Engineer: The target is UPF0102 protein HY074_12455 from a Deltaproteobacteria bacterium.

Target sequence: MEKKPDLKPGPSTRERGLAAELLVRRHLVAGGFAFIESNFYWKGGELDLIFLDQAGVLVFVEVRSAADDSAWLRYTVSGAKQRRLINTALRYRMIRDFARRLPYRFDMAWVEGTRVEHWKNVLMT

Starting minibinder: MKKENKEIKKFVKNRVSVLKLLLKIEKTMSDEEFKKILKAAFEEILQEFLESGLITNEEEKEKRKEFKKAIKTRESRKKLLKMMIELLQ

A model of the two together, with the target as the first chain:
């Protein structure tokens, strides 16, 4: 059981990250995506948010926030990060039966305040 | 207000499309996967209806209770999914 309600000063970096993910989830659901799950981990890799779009494409969404220390990475995904995302997504598709035969892509969501910008197909796959 | 009504209709249309997709591919899902994904789809619909004033807090609680009973077996989950599609169309 997490004790996040006990943190009374302004929101921590983790709390801001969770809030950003919730904003993105609400944004994409309103736009017609089906939410599948969040925060899938495998061998040091992480997938932030996982959706199906209306065409049945499996969509892995990386969430970035202006409040994060990585704002300078807004427009780039390093080769190492890209490889880690791809490997983690391949593992996800191997262990989730429904995902094995679905087309898939990687998107990015940028959060600034309450505003969400959604960028489709941000990795070379 | 006009935007809210139009936005609600668009939301429902999108949800119906998602539910139909889920019905099409559910047999490729494990029981756990299907249950989890169906629950998430249900909760998104309930949350939107509550926030839009289409249901009360009491109605939300009742529908969650009914949903919990209805998802106990694979066949009841599939039946529920079909019913959700019909009710929203």

Analyst: All structures and effects here come from computation, not experiment.

Engineer: Tell me what swapping the binder's Lys36 to Phe does to affinity.

Analyst: It lowers predicted affinity sharply. Lys36, in the binder's second helix, forms a salt bridge with the target's Glu37, and the mutant has no reliable docked position. An uncharged, bulky ring may sit poorly beside that acid. The starting design remains our reference, the best so far.

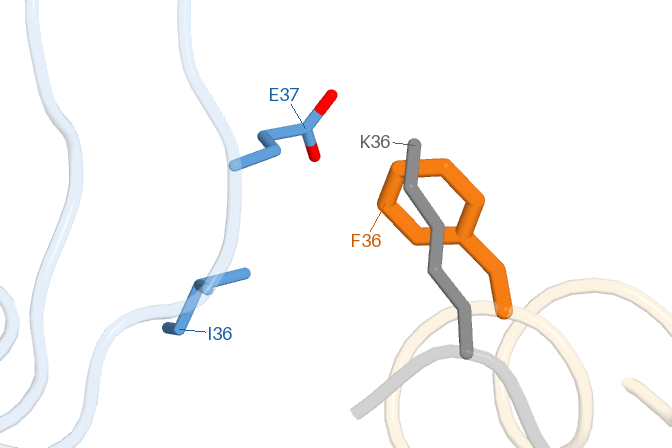
Lys36 to Phe near target Ile36 and Glu37, with the old side chain gray, the new one orange and target residues blue. Throughout, dashed lines are the polar contacts of just the one model drawn; the text goes by what most predictions agree on, which may be fewer bonds.

Engineer: After Gln47 to Leu, does the binder hold on more or less avidly?

Analyst: More avidly, the predictions say. Gln47, in the second helix, only grazes the target's Arg26, whereas leucine packs against it, plausibly using the arginine's hydrocarbon stem. The binder's Lys36 loses its salt bridge, so that pairing seems dispensable. This mutant becomes the reference.

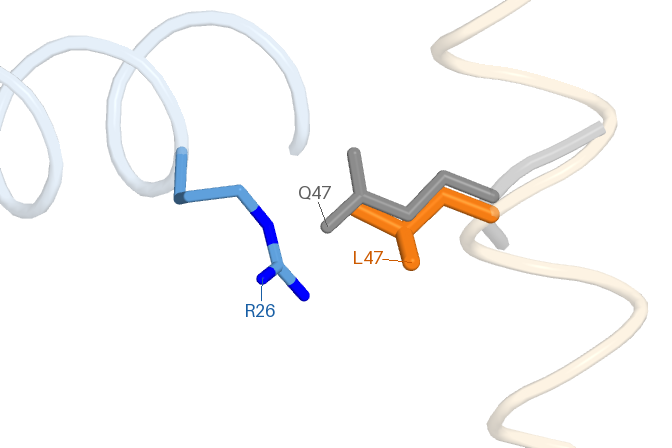
Gln47 to Leu beside target Arg26.

Engineer: I only want swaps that improve binding. Does Phe49 to Lys qualify?

Analyst: It doesn't; predicted binding falls steeply, with no dependable complex. Phe49, in the second helix, has no lasting target contact, so the interface doesn't explain this. The ring might support the binder's own fold.

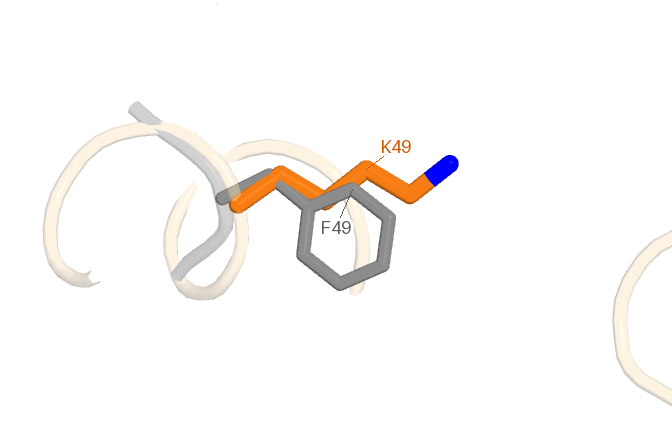
Phe49 to Lys, with no target residue near enough to draw.

Engineer: Assess a mutant combining Phe11 to Met, Leu22 to Val, Glu48 to Lys and Glu51 to Asp.

Analyst: It is expected to lose much affinity, and its docking is uncertain. In the first helix, Phe11 and Leu22 brush the target's Val29 and Leu52, respectively. In the second, Glu48 grazes the target's Arg26 and Glu51 forms a salt bridge with it. Lysine could repel that arginine and aspartate could fall short, but the effects can't be separated.

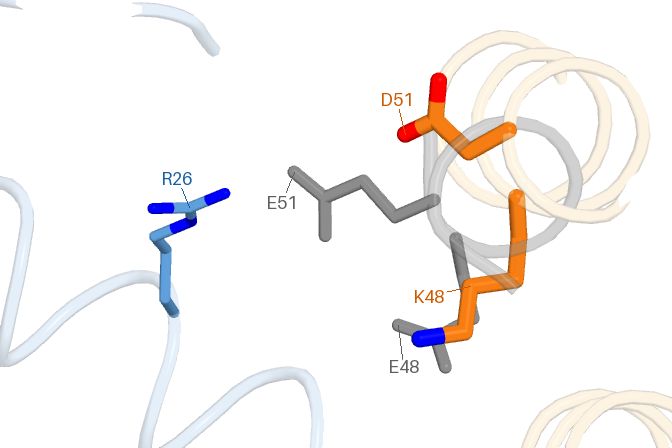
Glu51 to Asp and Glu48 to Lys near target Arg26.

Engineer: Is it true that Lys27 to Gly would leave binding unaffected?

Analyst: Yes, essentially, as modelled. Neither residue keeps a target contact from this spot late in the first helix. The binder's Arg15 gains packing on the target's Val29, without a clear benefit, so the reference keeps Lys27.

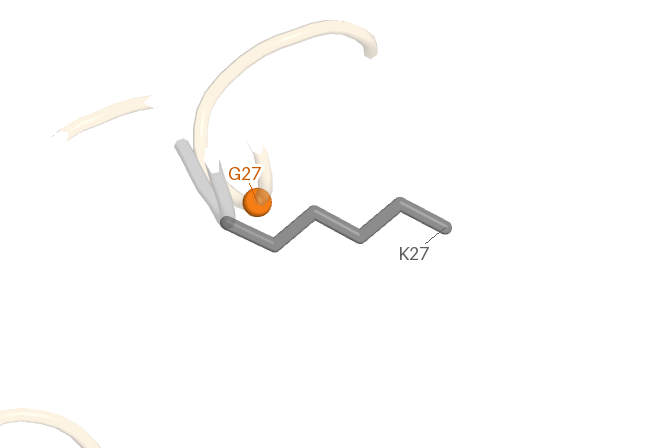
Lys27 to Gly, with no target residue within drawing range.

Engineer: What do Asn14 to Leu, Val18 to Ser, Ser30 to Ala and Glu51 to Arg do together?

Analyst: They greatly reduce predicted affinity, leaving no convincing pose. In the first helix, Asn14 packs on the target's Gly32 and hydrogen-bonds to its Gln54, while Val18 rests on its Ala34. Leucine's side chain can't make that bond, and serine offers less nonpolar surface. Ser30, in the binder's loop, just skims the target's Asp97, and Arg51 would put a positive charge by the target's Arg26. Any of these could contribute.

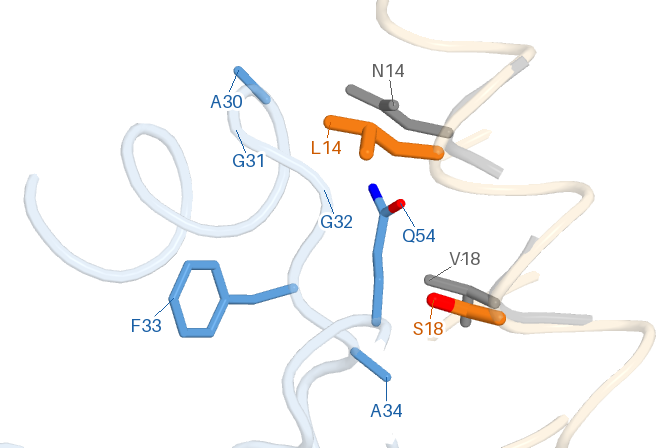
Asn14 to Leu and Val18 to Ser, overlaid on the reference pose near target Gly32, Ala34 and Gln54.

Engineer: With Glu33 to Arg, is binding tighter or weaker?

Analyst: Far weaker, by prediction, with no settled complex. Glu33, early in the second helix, packs on the target's Arg96 and hydrogen-bonds to the backbone of its Asp97, despite their like charges. Arginine might seem a good partner for Asp97, but it may disrupt that bond and repel Arg96.

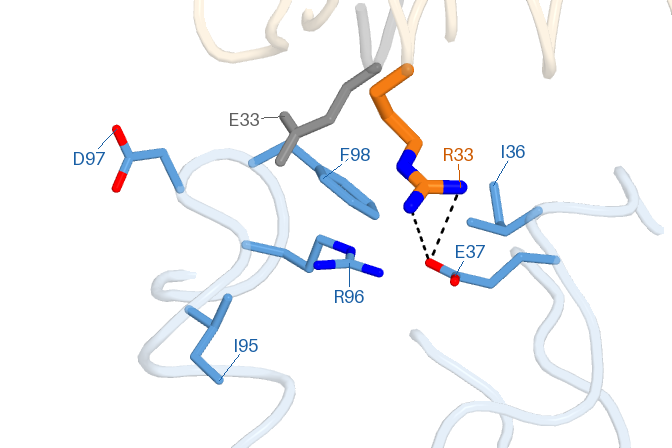
Glu33 to Arg near target Arg96, Asp97 and Phe98.

Engineer: Does Glu44 to Met count as an improvement?

Analyst: No, computed binding drops heavily and the placement becomes unreliable. Glu44, in the second helix, forms a salt bridge with the target's Arg25 and packs on its Val29. Methionine could supply packing but no charge, which suggests the charge matters.

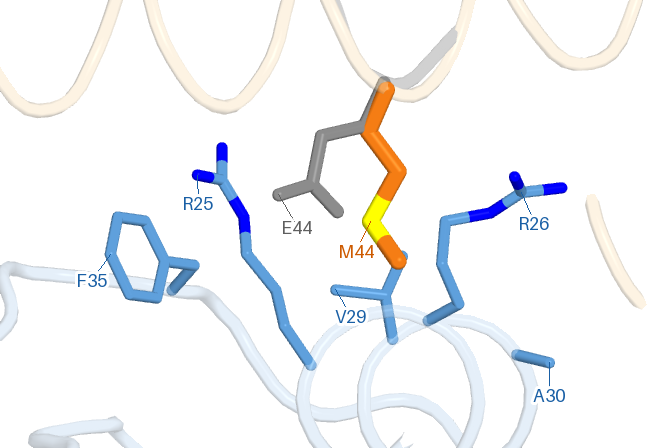
Glu44 to Met, overlaid on the reference pose near target Arg25, Arg26 and Val29.

Engineer: Would Arg15 to Leu, Val18 to Ile, Leu22 to Phe and Glu44 to Lys together gain or lose affinity?

Analyst: They are predicted to lose a great deal, with no credible docking. Arg15, in the first helix, hydrogen-bonds to the backbone of the target's Val29 and Phe33, which a leucine side chain cannot do. Ile18 and Phe22 add bulk near the target's Ala34 and Leu52. Lys44 reverses the charge facing the target's Arg25, a plausible culprit, though it isn't isolated.

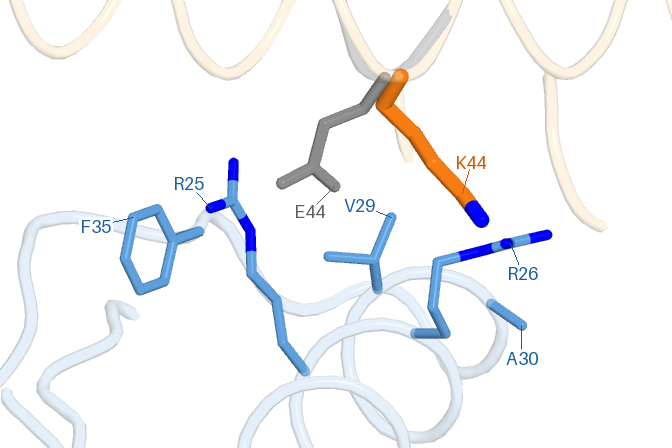
Glu44 to Lys, overlaid on the reference pose near target Arg25, Arg26 and Val29.

Engineer: Is binding indifferent to Ser17 to Tyr?

Analyst: No, it is expected to drop sharply, and the binder finds no clear position. Ser17, in the first helix, lightly touches Gln54 in a target loop. That contact explains little, though there may be no room for a large ring.

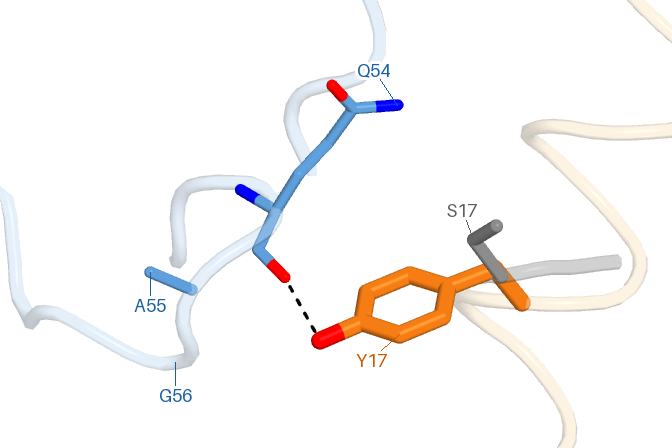
Ser17 to Tyr beside target Gln54, Ala55 and Gly56.

Engineer: Tell me the combined effect of Asn14 to Gln, Leu22 to Ala, Glu44 to Leu and Glu51 to Asp.

Analyst: Predicted affinity is much lower, without a trustworthy pose. Gln14 lengthens the amide that reaches the target's Gln54, Ala22 retreats from its Leu52, and Asp51 shortens the acid paired with its Arg26. Leu44 removes the charge facing the target's Arg25, echoing the methionine result, but the other swaps may share the blame.

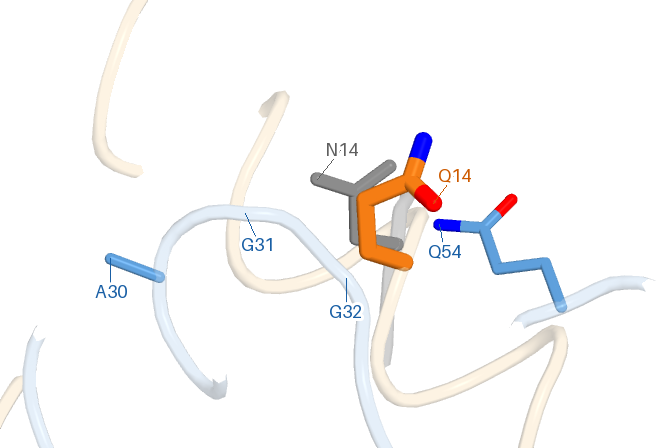
Asn14 to Gln, overlaid on the reference pose near target Gly32 and Gln54.

Engineer: After Ala40 to Ser, does the binder bind more or less avidly?

Analyst: Apparently neither; modelled binding is about the same. Both small side chains only graze the target's Arg25 and Phe35 from the second helix, and the hydroxyl finds no steady partner there. The reference keeps alanine.

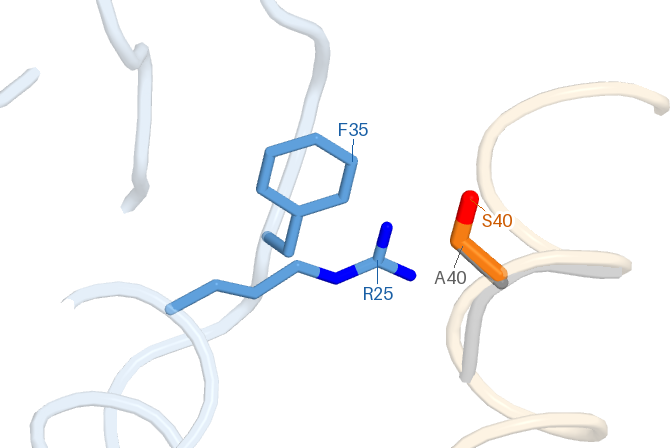
Ala40 to Ser near target Arg25 and Phe35.

Engineer: Does a mutant with Arg15 to Gln, Leu22 to Asp, Glu33 to Arg and Leu47 to Gln make the cut?

Analyst: It doesn't; predicted binding is far poorer and the docking unresolved. It repeats Arg33, already damaging alone, and undoes the leucine that packs on the target's Arg26. It also shortens the binder's backbone-binding Arg15 and puts a charge near the target's nonpolar Leu52. Their shares are unknown.

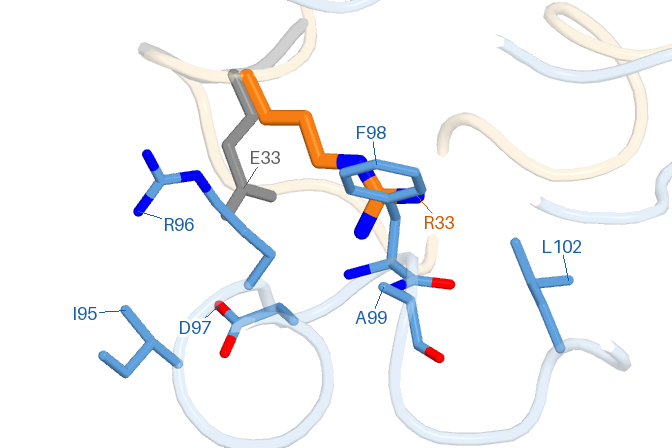
Glu33 to Arg, overlaid on the reference pose near target Arg96, Asp97 and Phe98.

Engineer: Assess whether Met29 to Phe is likely to gain or lose affinity.

Analyst: It is predicted to gain. Both residues pack on the target's Phe98 from the loop between the binder's helices, and an aromatic ring may fit that partner better. The binder's Glu33 also shifts its packing from the target's Arg96 to Phe98. This is the new reference, carrying Phe29 and Leu47.

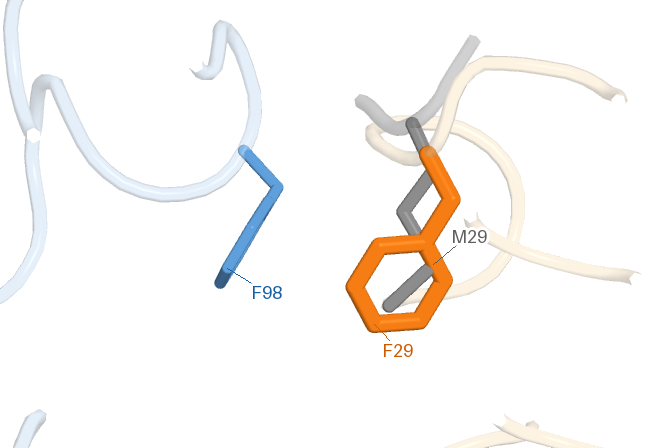
Met29 to Phe against target Phe98.

Engineer: Would Glu44 to Gln leave binding as it is?

Analyst: No, computed binding falls a long way, and no firm pose emerges. Glutamine has nearly glutamate's shape but can't form the salt bridge with the target's Arg25. That strengthens the case for a negative charge here.

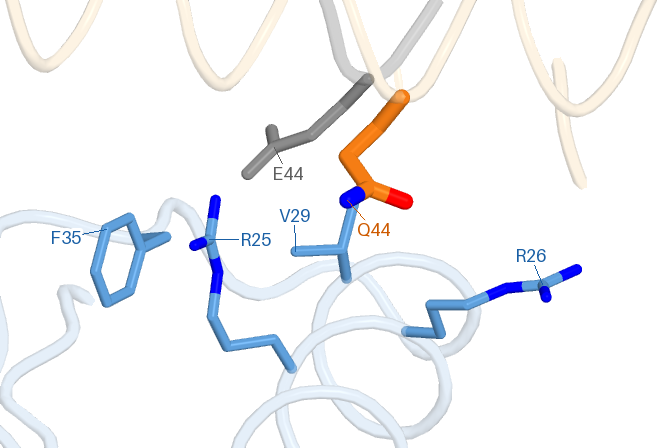
Glu44 to Gln near target Arg25, Arg26 and Val29.

Engineer: What happens to affinity with Phe11 to Val, Glu33 to Asp, Glu44 to Trp and Glu48 to Asp?

Analyst: It drops markedly in the prediction, and the complex is doubtful. Val11 shrinks a residue that skims the target's Val29 and Ala30. Asp33 shortens one packed on its Phe98, and Asp48 one that now forms a salt bridge with its Arg26. Trp44 again removes the acid facing the target's Arg25, which might suffice, though this mutant can't show that.

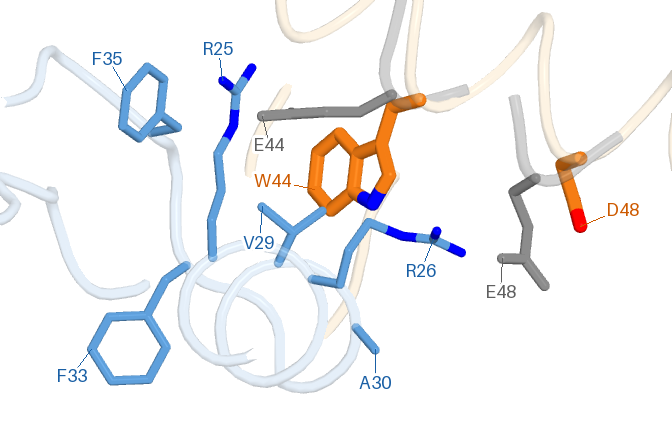
Glu44 to Trp and Glu48 to Asp, overlaid on the reference pose near target Arg25, Arg26 and Val29.

Engineer: Does Phe29 to Leu strengthen or weaken binding?

Analyst: It weakens predicted binding severely, leaving no reliable arrangement. Phenylalanine and methionine both pack on the target's Phe98, so being nonpolar seems insufficient. Shorter, branched leucine may lack the reach or shape.

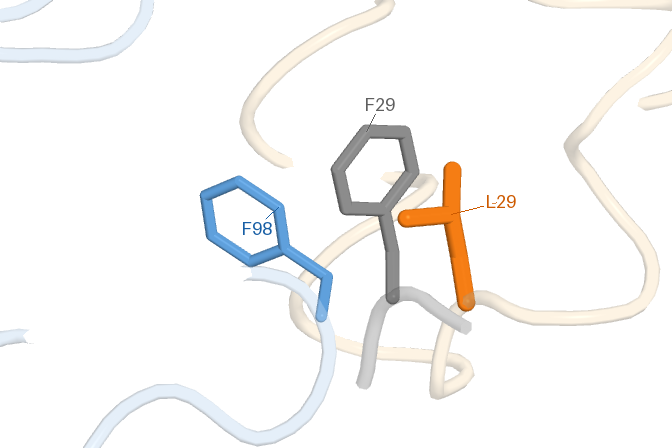
Phe29 to Leu beside target Phe98.

Engineer: Do Arg15 to Asn, Thr28 to Val, Ala40 to Asn and Leu47 to Ile qualify as an improvement together?

Analyst: They qualify; predicted binding goes up. Asn40 packs on the target's Phe35 and hydrogen-bonds to the backbone of Phe35 and Ile36, a strand that alanine hardly reached. Ending the first helix, Val28 keeps threonine's packing on the target's Phe98, adds packing on its Arg101, and trades a backbone hydrogen bond with Phe98 for one with Arg101. The binder's Phe11, Asn14 and Ser17 gain packing on the target's Ala30, Gly31 and Gln54, respectively.

Some contacts fade. Asn15 keeps the bond to the target's Val29 backbone but loses the packing there and the bond to Phe33, and Ile47 only brushes the target's Arg26. No single swap can take credit, and the whole set enters the reference.

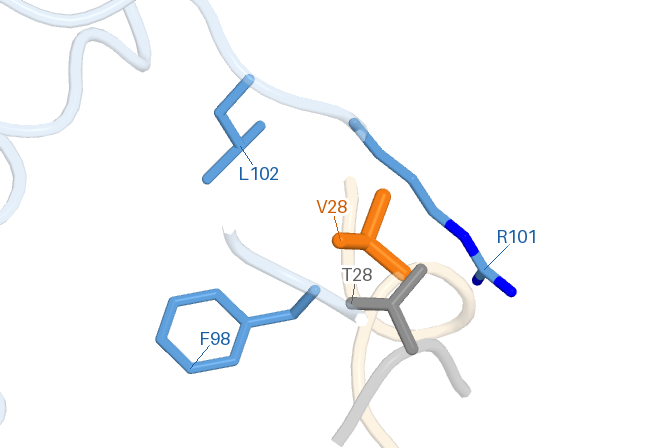
Thr28 to Val near target Phe98, Arg101 and Leu102.

Engineer: Is it true that Val28 to Leu, Phe29 to Met, Asn40 to Ala and Glu44 to Asp together would leave binding unaffected?

Analyst: Yes, roughly, in the prediction. Leu28 and Met29 both pack on the target's Phe98, and the backbone bond returns there from Arg101. Ala40 gives up the bonds to the target's strand. Asp44 keeps the salt bridge with the target's Arg25 and packing on its Val29, but loses the bridge to Arg26 that Glu44 makes in this reference.

Elsewhere, the binder's Phe11 packs on the target's Val29, its Asn14 bonds to the target's Gln54, and its Lys36 nears the target's like-charged Arg96. Gains and losses may cancel, and the reference stands.

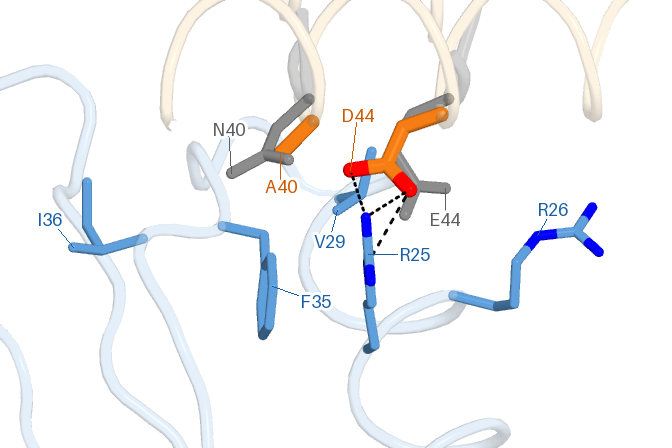
Glu44 to Asp and Asn40 to Ala near target Arg25, Arg26, Phe35 and Ile36.

Engineer: Which design is best overall?

Analyst: The one carrying Arg15 to Asn, Thr28 to Val, Met29 to Phe, Ala40 to Asn and Gln47 to Ile. It is predicted to bind far better than the start, with a confidently modelled interface.

Its sequence: MKKENKEIKKFVKNNVSVLKLLLKIEKVFSDEEFKKILKNAFEEILIEFLESGLITNEEEKEKRKEFKKAIKTRESRKKLLKMMIELLQ

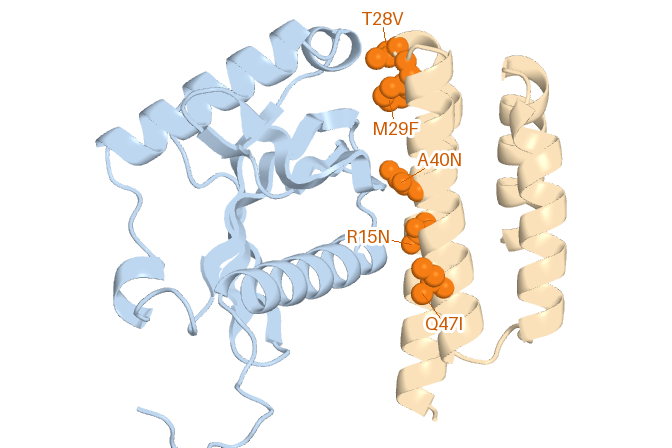
The final complex, with the target pale blue, the binder pale orange and side chains that differ from the start as orange spheres.

Engineer: What does this target want from a binder?

Analyst: Most clearly, the predictions favor an acid at binder position 44, facing the target's Arg25 and Arg26. Glutamate reaches both, and aspartate is tolerated alongside other swaps. They also favor nonpolar packing on the target's Phe98 from positions 28 and 29, with phenylalanine best at 29 and Glu33 beside them.

In the binder's first helix, Asn14 and Asn15 bond to the target's backbone at Ala30 and Val29, while Phe11, Ser17, Val18 and Leu21 pack on the surface formed by its Ala30, Gln54, Ala34 and Leu52. In the second, Ile37 packs on the target's Ile36 and Asn40 bonds to that strand, though the asparagine's separate value is unknown. Leucine at 47 improves on glutamine, while isoleucine appears only in combination.

The predictions argue against a neutral or positive residue at binder position 44, arginine at 33, leucine at 29, tyrosine at 17 and phenylalanine at 36. They also disfavor lysine in place of Phe49, even though that residue makes no steady contact with the target.